Substitutions in a nanobody designed against tRNA (cytidine(34)-2'-O)-methyltransferase

The target is tRNA (cytidine(34)-2'-O)-methyltransferase from Pseudomonadota.

Target sequence: MFDIVLVHPEIPPNTGNVIRLAANTGARLHLVEPLGFTLEDKQLKRAGLDYHDLATMQVHPSWPACRVALQGKPTYAFTSRAHQLYTDIRYGADDAFVFGAEAQGLPEKILGEFPAERRVRLPMRPGNRSLNLSNAVAIVVYEAWRQQGFR

Starting nanobody sequence: QVQLVESGGGVVQPGRSLRLSCAASGFIFIITYMGWYRQAPGKQRELVASISSNGINKNYADSVKGRFTISRDNSKNTMYLQMNSLKPEDTAVYYCARREPRAKPGEPPKYYWGQGTQVTVSS

Co-folded model of the target and the binder:
């Protein structure tokens, strides 16, 4: 089972899309405070989400609390500043994928915990803006799941 | 509308047990950190136990470790506190607490409180 981690997500529709993605792919979802929005029942219902979609989601007060919940499993940070492409990695069945905030990405303190071999990027054409958070998560999860034979 | 309704308090002799329940509604319980706090007369409200949304991460005040057990049933939107080996110093009003996720760095967490249930331990 993959774990998806969103650190300090800022935009409710992006988080809503990732919640559905996690539910559809059987991944666990972790949100790390602060969140740039309030989790309210109305906003989640407007996104078409129900309690079944939320069953494997957790909200953590801090990155250290989230790290404990990951139990030392192989963990990758996704950042435009990494040298390894997301397709260069050989993913395990239970790997964790860590993504930063929409505007600022991962905080340096958190990113600094990842050695170079655990930092990964998605390619983009030169001069382009960052990928939308939910799109980046979907691309990574489906590549890792493809490597697992979609089992 | 957020509602937290405590039950299970009462008057008991030292060494006895009580089980508190907190019925929750008006928010998404299964993603929410929950906790029990207590306030003795003339003292500040203090954390007794907290539990993560999935029930795996639990934290206890030193004064209750080994005697109290926090749990939750996400299918019933209910949190519990099993209080064993009760002592007179456990006498307090016990509050169910919902922790709201922080929206900004450095902001203290916001809590929503129930009405409280009285626990009295006396001979």
């Amino acid at each position: 089972m993959f774990d998806i981690v969103l650190v300090h997500p800022e935009i409710p529709p992006n988080t809503g899309n990732v919640i559905r993605l996690a539910a559809n792919t059987g991944a666990r979802l972790h949100l790390v405070e602060p969140l740039g929005f309030t989790l309210e029942d109305k906003q989640l219902k407007r996104a078409g989400l129900d309690y079944h979609d939320l069953a494997t989601m957790q909200v953590h007060p801090s990155w250290p609390a989230c790290r404990v919940a990951l139990q030392g499993k192989p963990t990758y940070a996704f950042t435009s500043r990494a040298h390894q492409l997301y397709t260069d990695i050989r993913y395990g069945a239970d790997d964790a994928f860590v993504f930063g905030a929409e505007a600022q990405g991962l905080p340096e303190k958190i990113l600094g915990e990842f050695p170079a071999e655990r930092r990964v990027r998605l390619p983009m054409r030169p001069g382009n803006r960052s990928l939308n958070l939910s799109n980046a998560v979907a691309i990574v999860v489906y590549e890792a799941w493809r490597q697992q034979g979609f089992r | 509308q957020v509602q937290l309704v405590e039950s299970g308090g009462g008057v008991v002799q030292p060494g006895r047990s009580l089980r508190l329940s907190c019925a929750a509604s008006g928010f998404i319980f299964i993603i929410t950190y929950m906790g029990w706090y207590r306030q003795a007369p003339g003292k500040q409200r203090e954390l007794v136990a907290s539990i993560s949304s999935n029930g795996i991460n639990k934290n206890y005040a030193d004064s209750v470790k080994g005697r109290f057990t926090i749990s939750r049933d996400n299918s019933k939107n209910t949190m519990y506190l099993q209080m064993n080996s009760l002592k007179p110093e456990d006498t307090a009003v016990y509050y169910c607490a919902r922790r709201e996720p922080r929206a900004k760095p450095g902001e203290p967490p916001k809590y929503y409180w129930g009405q409280g249930t009285q626990v009295t331990v006396s001979s």

All complexes of target and binder are computed models, and the binding outcomes drawn from them are predictions rather than measurements.

Round 1 examines P105R in the binder's CDR3 loop, where Pro105 rests against target Pro34 (each chain is numbered sequentially). Predicted binding is essentially unaffected. Arg105 keeps the contact and also reaches target His8, which apparently adds little. The starting design remains the template, the best design so far, on which the next round builds.

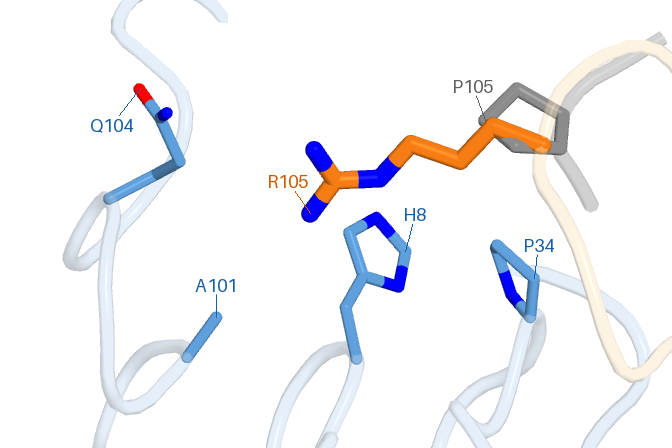
P105R is shown with target His8, Pro34, Ala101 and Gln104, with the old side chain in gray, the new one in orange and target residues in blue. Throughout, dashed lines are the polar contacts of just the one model drawn; the text goes by what most predictions agree on, which may be fewer bonds.

Round 2 evaluates Y33R in CDR1 with A103L in CDR3. Binder Tyr33 only grazes target Val59, His60 and Pro61, as Ala103 does target Pro34, Leu35 and Gly36. The pair is predicted to help binding and enters the template. Arg33 makes no lasting contact, whereas Leu103 lies against target Phe37 and Thr38. Added nonpolar contact from the longer leucine is a plausible cause, although neither substitution is tested alone.

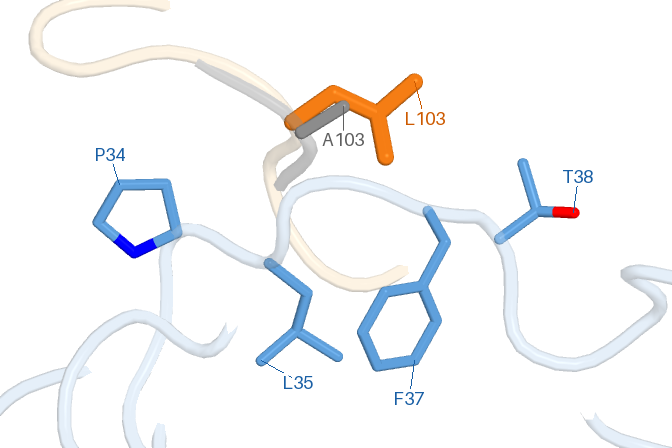
A103L is shown with target Pro34, Leu35, Phe37 and Thr38.

Round 3 combines S53N in CDR2 with R99I, L103I and K104P in CDR3. In the template, Arg99 forms a salt bridge with target Glu33, and Leu103 contacts target Phe37 and Thr38. Ser53 brushes target Met57 and Gln58, and Lys104 brushes target Pro34. This variant is predicted to bind far worse and is dropped. It cannot be placed reliably on the target, so its contacts are unknown. Losing the arginine's charge or constraining the loop with proline could each contribute.

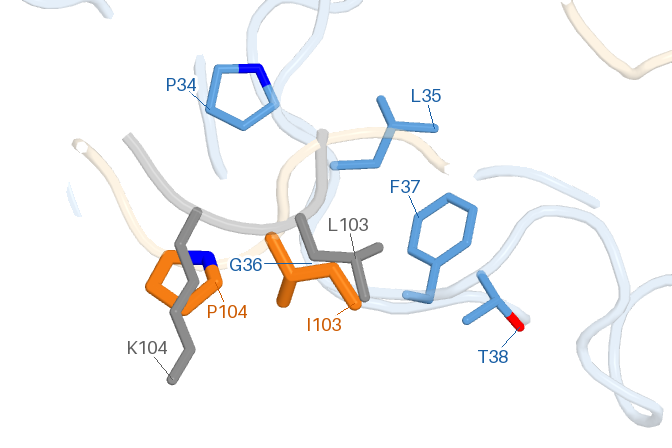
L103I and K104P are shown with target Pro34, Leu35, Gly36, Phe37 and Thr38.

Round 4 examines G26S in CDR1, where Gly26 has no persistent contact with the target. Predicted binding is diminished, and the template keeps glycine. Ser26 forms a hydrogen bond to target Asp41, and binder Ile28 gains contact with target Leu39, so the contacts do not explain the decline.

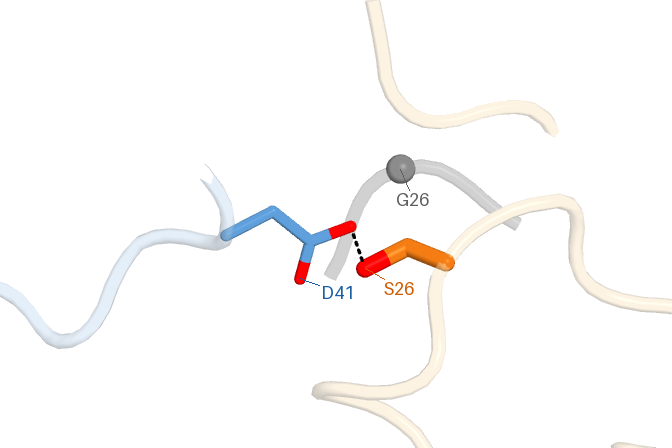
G26S is shown with target Asp41, with the earlier binder superimposed on the new pose.

Round 5 evaluates G26S and R33Y in CDR1, I56D in CDR2 and P101I in CDR3. Of the residues replaced, only Pro101 steadily engages the target, at Glu33, Leu35, Leu39 and Val59. The set is predicted to help binding, and all four substitutions are carried forward.

Ile101 keeps the proline's partners, while Ser26 and Asp56 make no stable contact. The restored Tyr33 now hydrogen-bonds to target His60 and lies against it and Pro61. Binder Ile31 trades target Leu39 for Val59, with which it also forms a hydrogen bond between backbones. The hydrogen bond to target Gln58 passes from binder Asn54 to Ser53, and binder Arg102 loses its salt bridge to target Glu33. A closer fit along the target strand from Gln58 to His60 may outweigh the losses, but no single substitution can be credited.

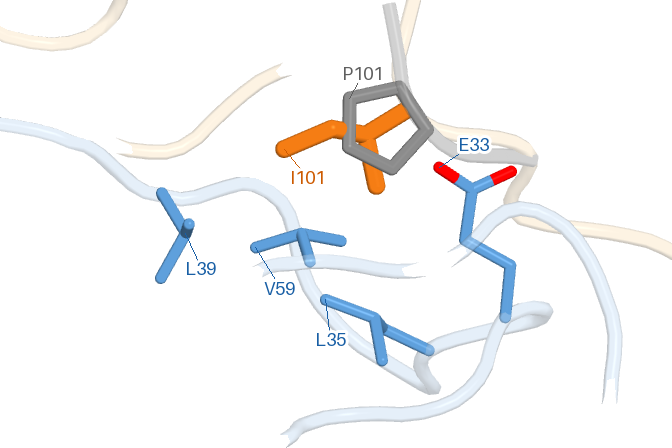
P101I is shown with target Glu33, Leu35, Leu39 and Val59.

Round 6 examines F27W in CDR1 with K104E in CDR3. Binder Phe27 sits against target Asp41, Leu44, Tyr51 and Leu54, while Lys104 only skims target Pro34. Modelled binding is diminished, and neither substitution is kept. Trp27 retains target Asp41 and Leu54 and adds a backbone hydrogen bond to the former, but exchanges Leu44 and Tyr51 for Lys45 and Asp50. Glu104 stays marginal. The larger ring may be poorly served by charged neighbours in place of hydrophobic ones, although the charge reversal at binder position 104 could also matter.

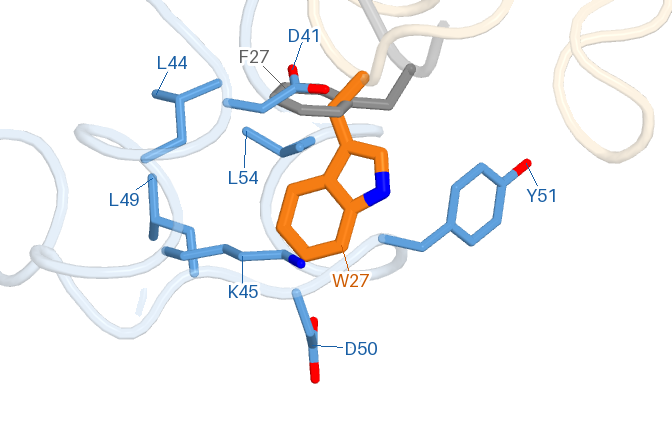
F27W is shown with target Asp41, Leu44, Lys45, Asp50, Tyr51 and Leu54.

Round 7 introduces I28Y in CDR1, where Ile28 contacts target Leu39. The variant is expected to bind far worse and is discarded. Tyr28 lies against target Leu54 instead, and binder Ile31 loses its packing against target Val59. The aromatic ring is probably too bulky for the isoleucine's place and disturbs the rest of the loop.

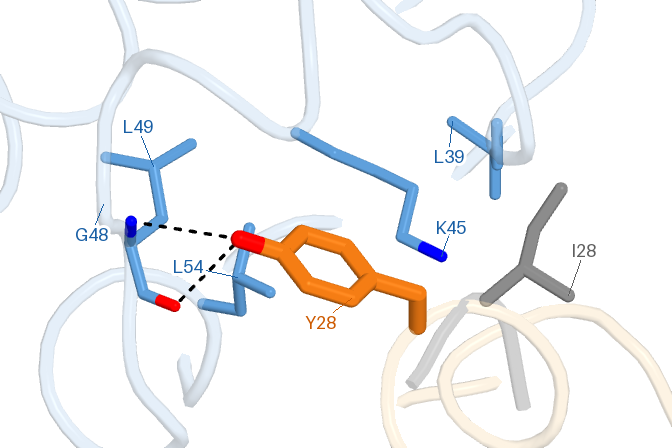
I28Y is shown with target Leu39, Lys45, Gly48, Leu49 and Leu54, with the earlier binder superimposed on the new pose.

Round 8 evaluates I28V and I31F, both in CDR1. Ile28 contacts target Leu39, and Ile31 fits against target Leu54, Met57 and Val59, with a backbone hydrogen bond to Val59. The pair is predicted to hurt binding severely, leaving the template unchanged. Val28 moves to target Glu40. Phe31 keeps the earlier contacts and adds target Leu39 and Leu44, but binder Tyr33 loses its packing against target His60. The phenylalanine may crowd its neighbours, or the valine may be too short, and the round cannot separate these effects.

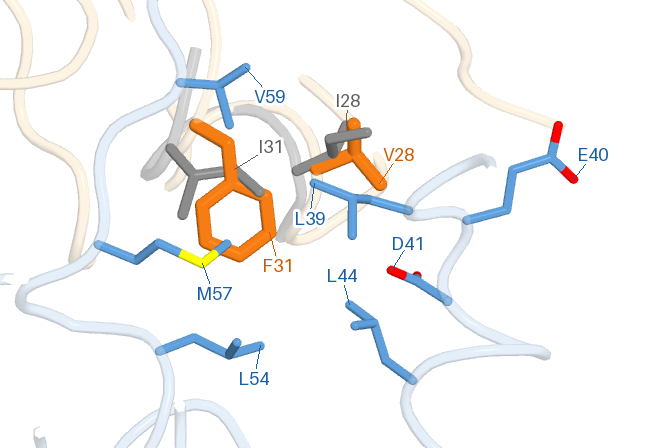
I31F and I28V are shown with target Leu39, Glu40, Leu44, Leu54, Met57 and Val59.

Round 9 introduces N57L in CDR2, where Asn57 scarcely reaches target Val68. The variant is predicted to bind far better and becomes the template. Leu57 settles against Val68 and Ala69 on a target helix, and binder Ile28 gains contact with target Glu40. The gain belongs to this substitution alone, probably because leucine covers a small nonpolar patch that a polar amide matches poorly.

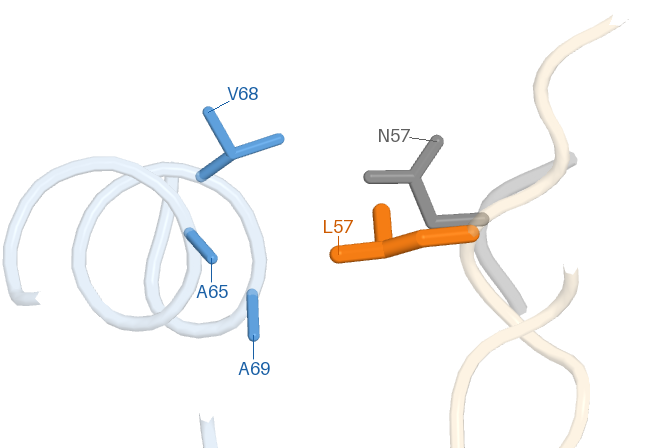
N57L is shown with target Ala65, Val68 and Ala69.

Round 10 examines Y33E, L57F, E100L and R102A, which span all three CDR loops. Binder Tyr33 engages target His60 and Pro61, Leu57 covers target Val68 and Ala69, and Glu100 grazes target Glu33. Binder Arg102 lies against target Glu33 and Pro34 and makes hydrogen bonds involving backbone atoms with target Glu33, Leu35 and Pro61. Computed binding is greatly diminished, and the set is rejected.

Binder Glu33 has no stable partner, Phe57 keeps only target Val68, and Leu100 remains peripheral. Ala102 retains only the packing against target Glu33 and the backbone bond to Leu35. Binder Ile28 and Ser53 lose hydrogen bonds to target Asp41 and Gln58, respectively, and Ile31 leaves target Leu54, although Leu103 gains target Thr38. Removal of the tyrosine and arginine side chains is a likely cause, but their shares are unresolved.

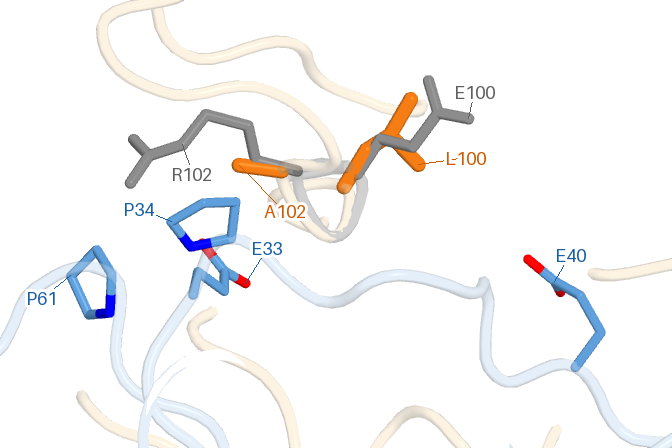
R102A and E100L are shown with target Glu33, Pro34, Glu40 and Pro61.

Round 11 evaluates F27I in CDR1. In the current template, Phe27 contacts target Leu44 and Leu54 and makes a backbone hydrogen bond to target Asp41. The substitution is predicted to help binding and is adopted. Ile27 keeps the bond and the Leu54 contact, and leans on target Asp41 in place of Leu44, while binder Arg99 loses contact with target Pro61. A compact branched side chain may fit here more easily than a ring, which is consistent with the tryptophan variant in round 6.

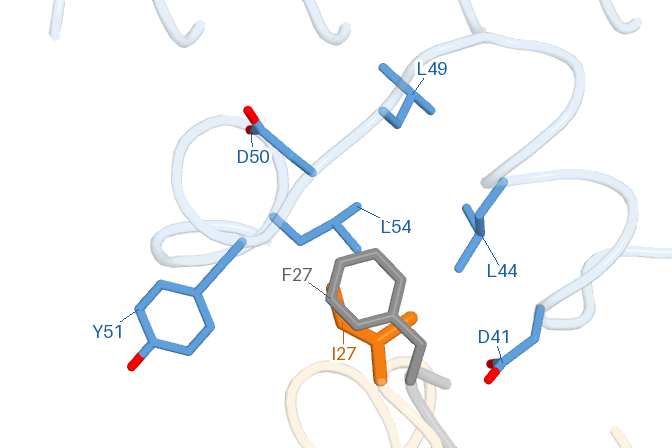
F27I is shown with target Asp41, Leu44, Tyr51 and Leu54.

Round 12 introduces Y112N in CDR3, where Tyr112 makes only glancing contact with target Glu40. The variant is expected to bind worse and is not retained. Asn112 has no consistent target partner, and binder Ile28 loses its contact with target Glu40. The tyrosine may therefore act indirectly, by helping to position CDR1.

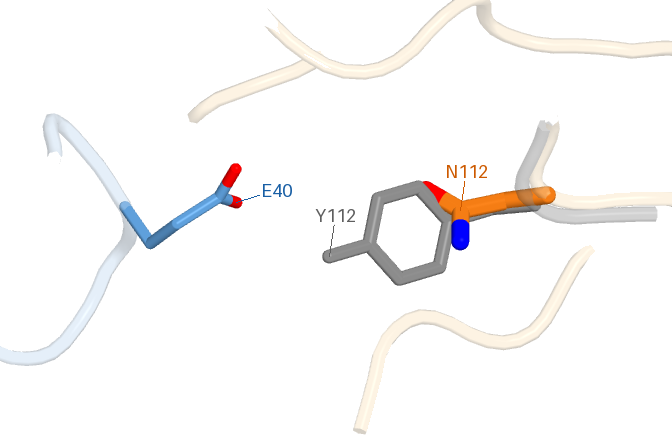
Y112N is shown with target Glu40.

Round 13 examines Y33R in CDR1 with I101F, P105T and Y112M in CDR3. Binder Tyr33 engages target His60 and Pro61, and Ile101 contacts target Glu33, Leu35 and Val59. Pro105 rests on target Pro34, and Tyr112 grazes target Glu40. Predicted binding is sharply diminished, so the template stands.

Arg33 and Met112 make no steady contact, Thr105 only brushes target Pro34, and Phe101 adds target Leu39. Binder Ile31 loses both its backbone bond and its packing with target Val59, and Asn54 leaves target Gln58. A poorer fit along this strand may explain the decline. Arg33 also occurs in the improved variant of round 2, so it cannot simply be assigned the blame.

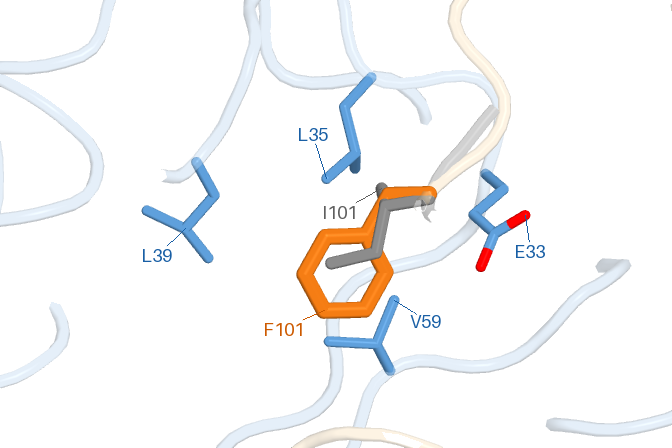
I101F is shown with target Glu33, Leu35, Leu39 and Val59.

Round 14 evaluates Y112S, again replacing the CDR3 tyrosine that skims target Glu40. The substitution is predicted to hurt binding and is set aside. Ser112 makes no lasting contact, and binder Ile27 and Ile28 lose their backbone hydrogen bonds to target Asp41. New contacts of binder Arg99 with target Pro61 and of Leu103 with target Thr38 apparently do not compensate. As in round 12, a small polar replacement costs contacts in CDR1, suggesting that the tyrosine supports that loop.

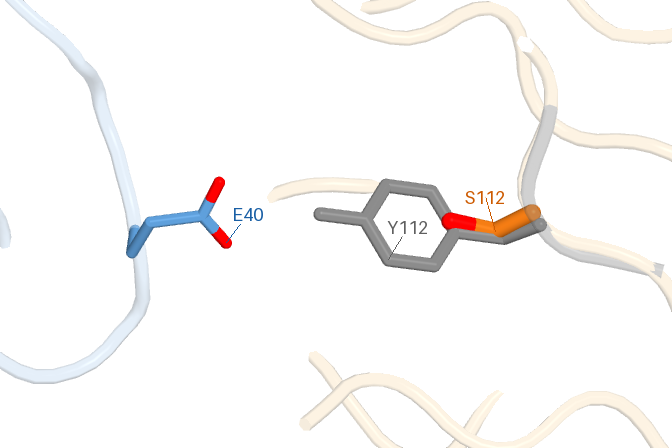
Y112S is shown with target Glu40.

Round 15 introduces the reversion S26G in CDR1, where Ser26 now hydrogen-bonds to target Asp41. The variant is predicted to bind about the same, and the template keeps serine. Gly26 hardly meets target Asp41, while binder Ile28 gains packing against it. Together with round 4, this suggests that the serine's hydrogen bond brings no net benefit.

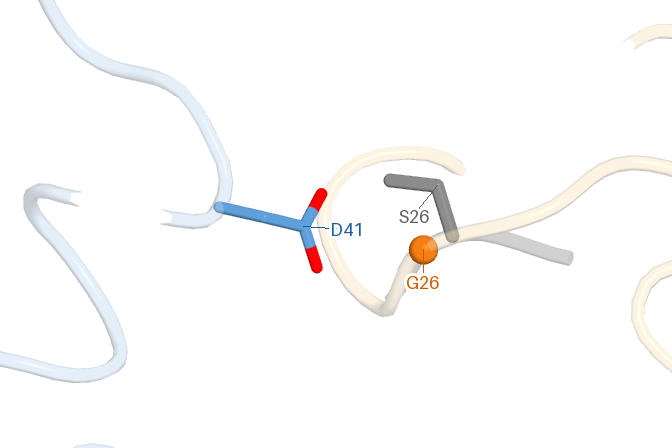
S26G is shown with target Asp41.

The best design overall is the template from round 11, which differs from the start by G26S, F27I, I56D, N57L, P101I and A103L. It is predicted to bind far better than the starting nanobody, and its interface is modelled with confidence.

Final sequence: QVQLVESGGGVVQPGRSLRLSCAASSIIFIITYMGWYRQAPGKQRELVASISSNGDLKNYADSVKGRFTISRDNSKNTMYLQMNSLKPEDTAVYYCARREIRLKPGEPPKYYWGQGTQVTVSS

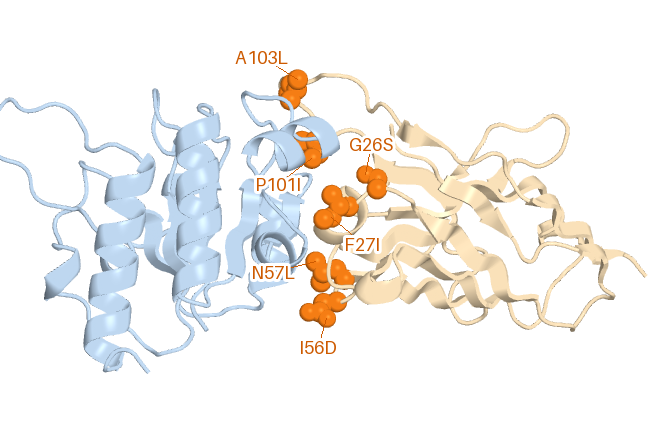
The whole final complex is shown with the target in pale blue, the binder in pale orange and the side chains that differ from the start as orange spheres.

The predictions favor a binder that meets this target's nonpolar patches with medium-sized aliphatic side chains. The clearest cases, each tested alone, are Leu57 against target Val68 and Ala69, Ile27 against target Leu54 and Asp41, and Ile28 against target Leu39. Support is less direct for Ile31 on target Leu54, Met57 and Val59, Ile101 on target Leu35 and Val59, and Leu103 on target Phe37. Binder Ile30 covers target Tyr51 and Leu54 but is never varied.

The favored design surrounds this packing with polar contacts. Binder Tyr33 hydrogen-bonds to target His60, and Arg98 and Arg99 form salt bridges with target Glu40 and Glu33, respectively. Binder Arg102 bonds to target Glu33, Leu35 and Pro61, while backbone hydrogen bonds tie CDR1 to target Asp41 and Val59. The individual worth of these contacts is untested.

The predictions argue against tyrosine at binder position 28 and against small polar replacements for Tyr112, despite its slight direct contact. On the weaker evidence of combined substitutions, they also discourage new aromatic bulk at binder positions 27, 31, 57 and 101 and removal of Arg99 or Arg102. They favor side chains that fit while preserving the neighbouring contacts over those that merely touch more of the target.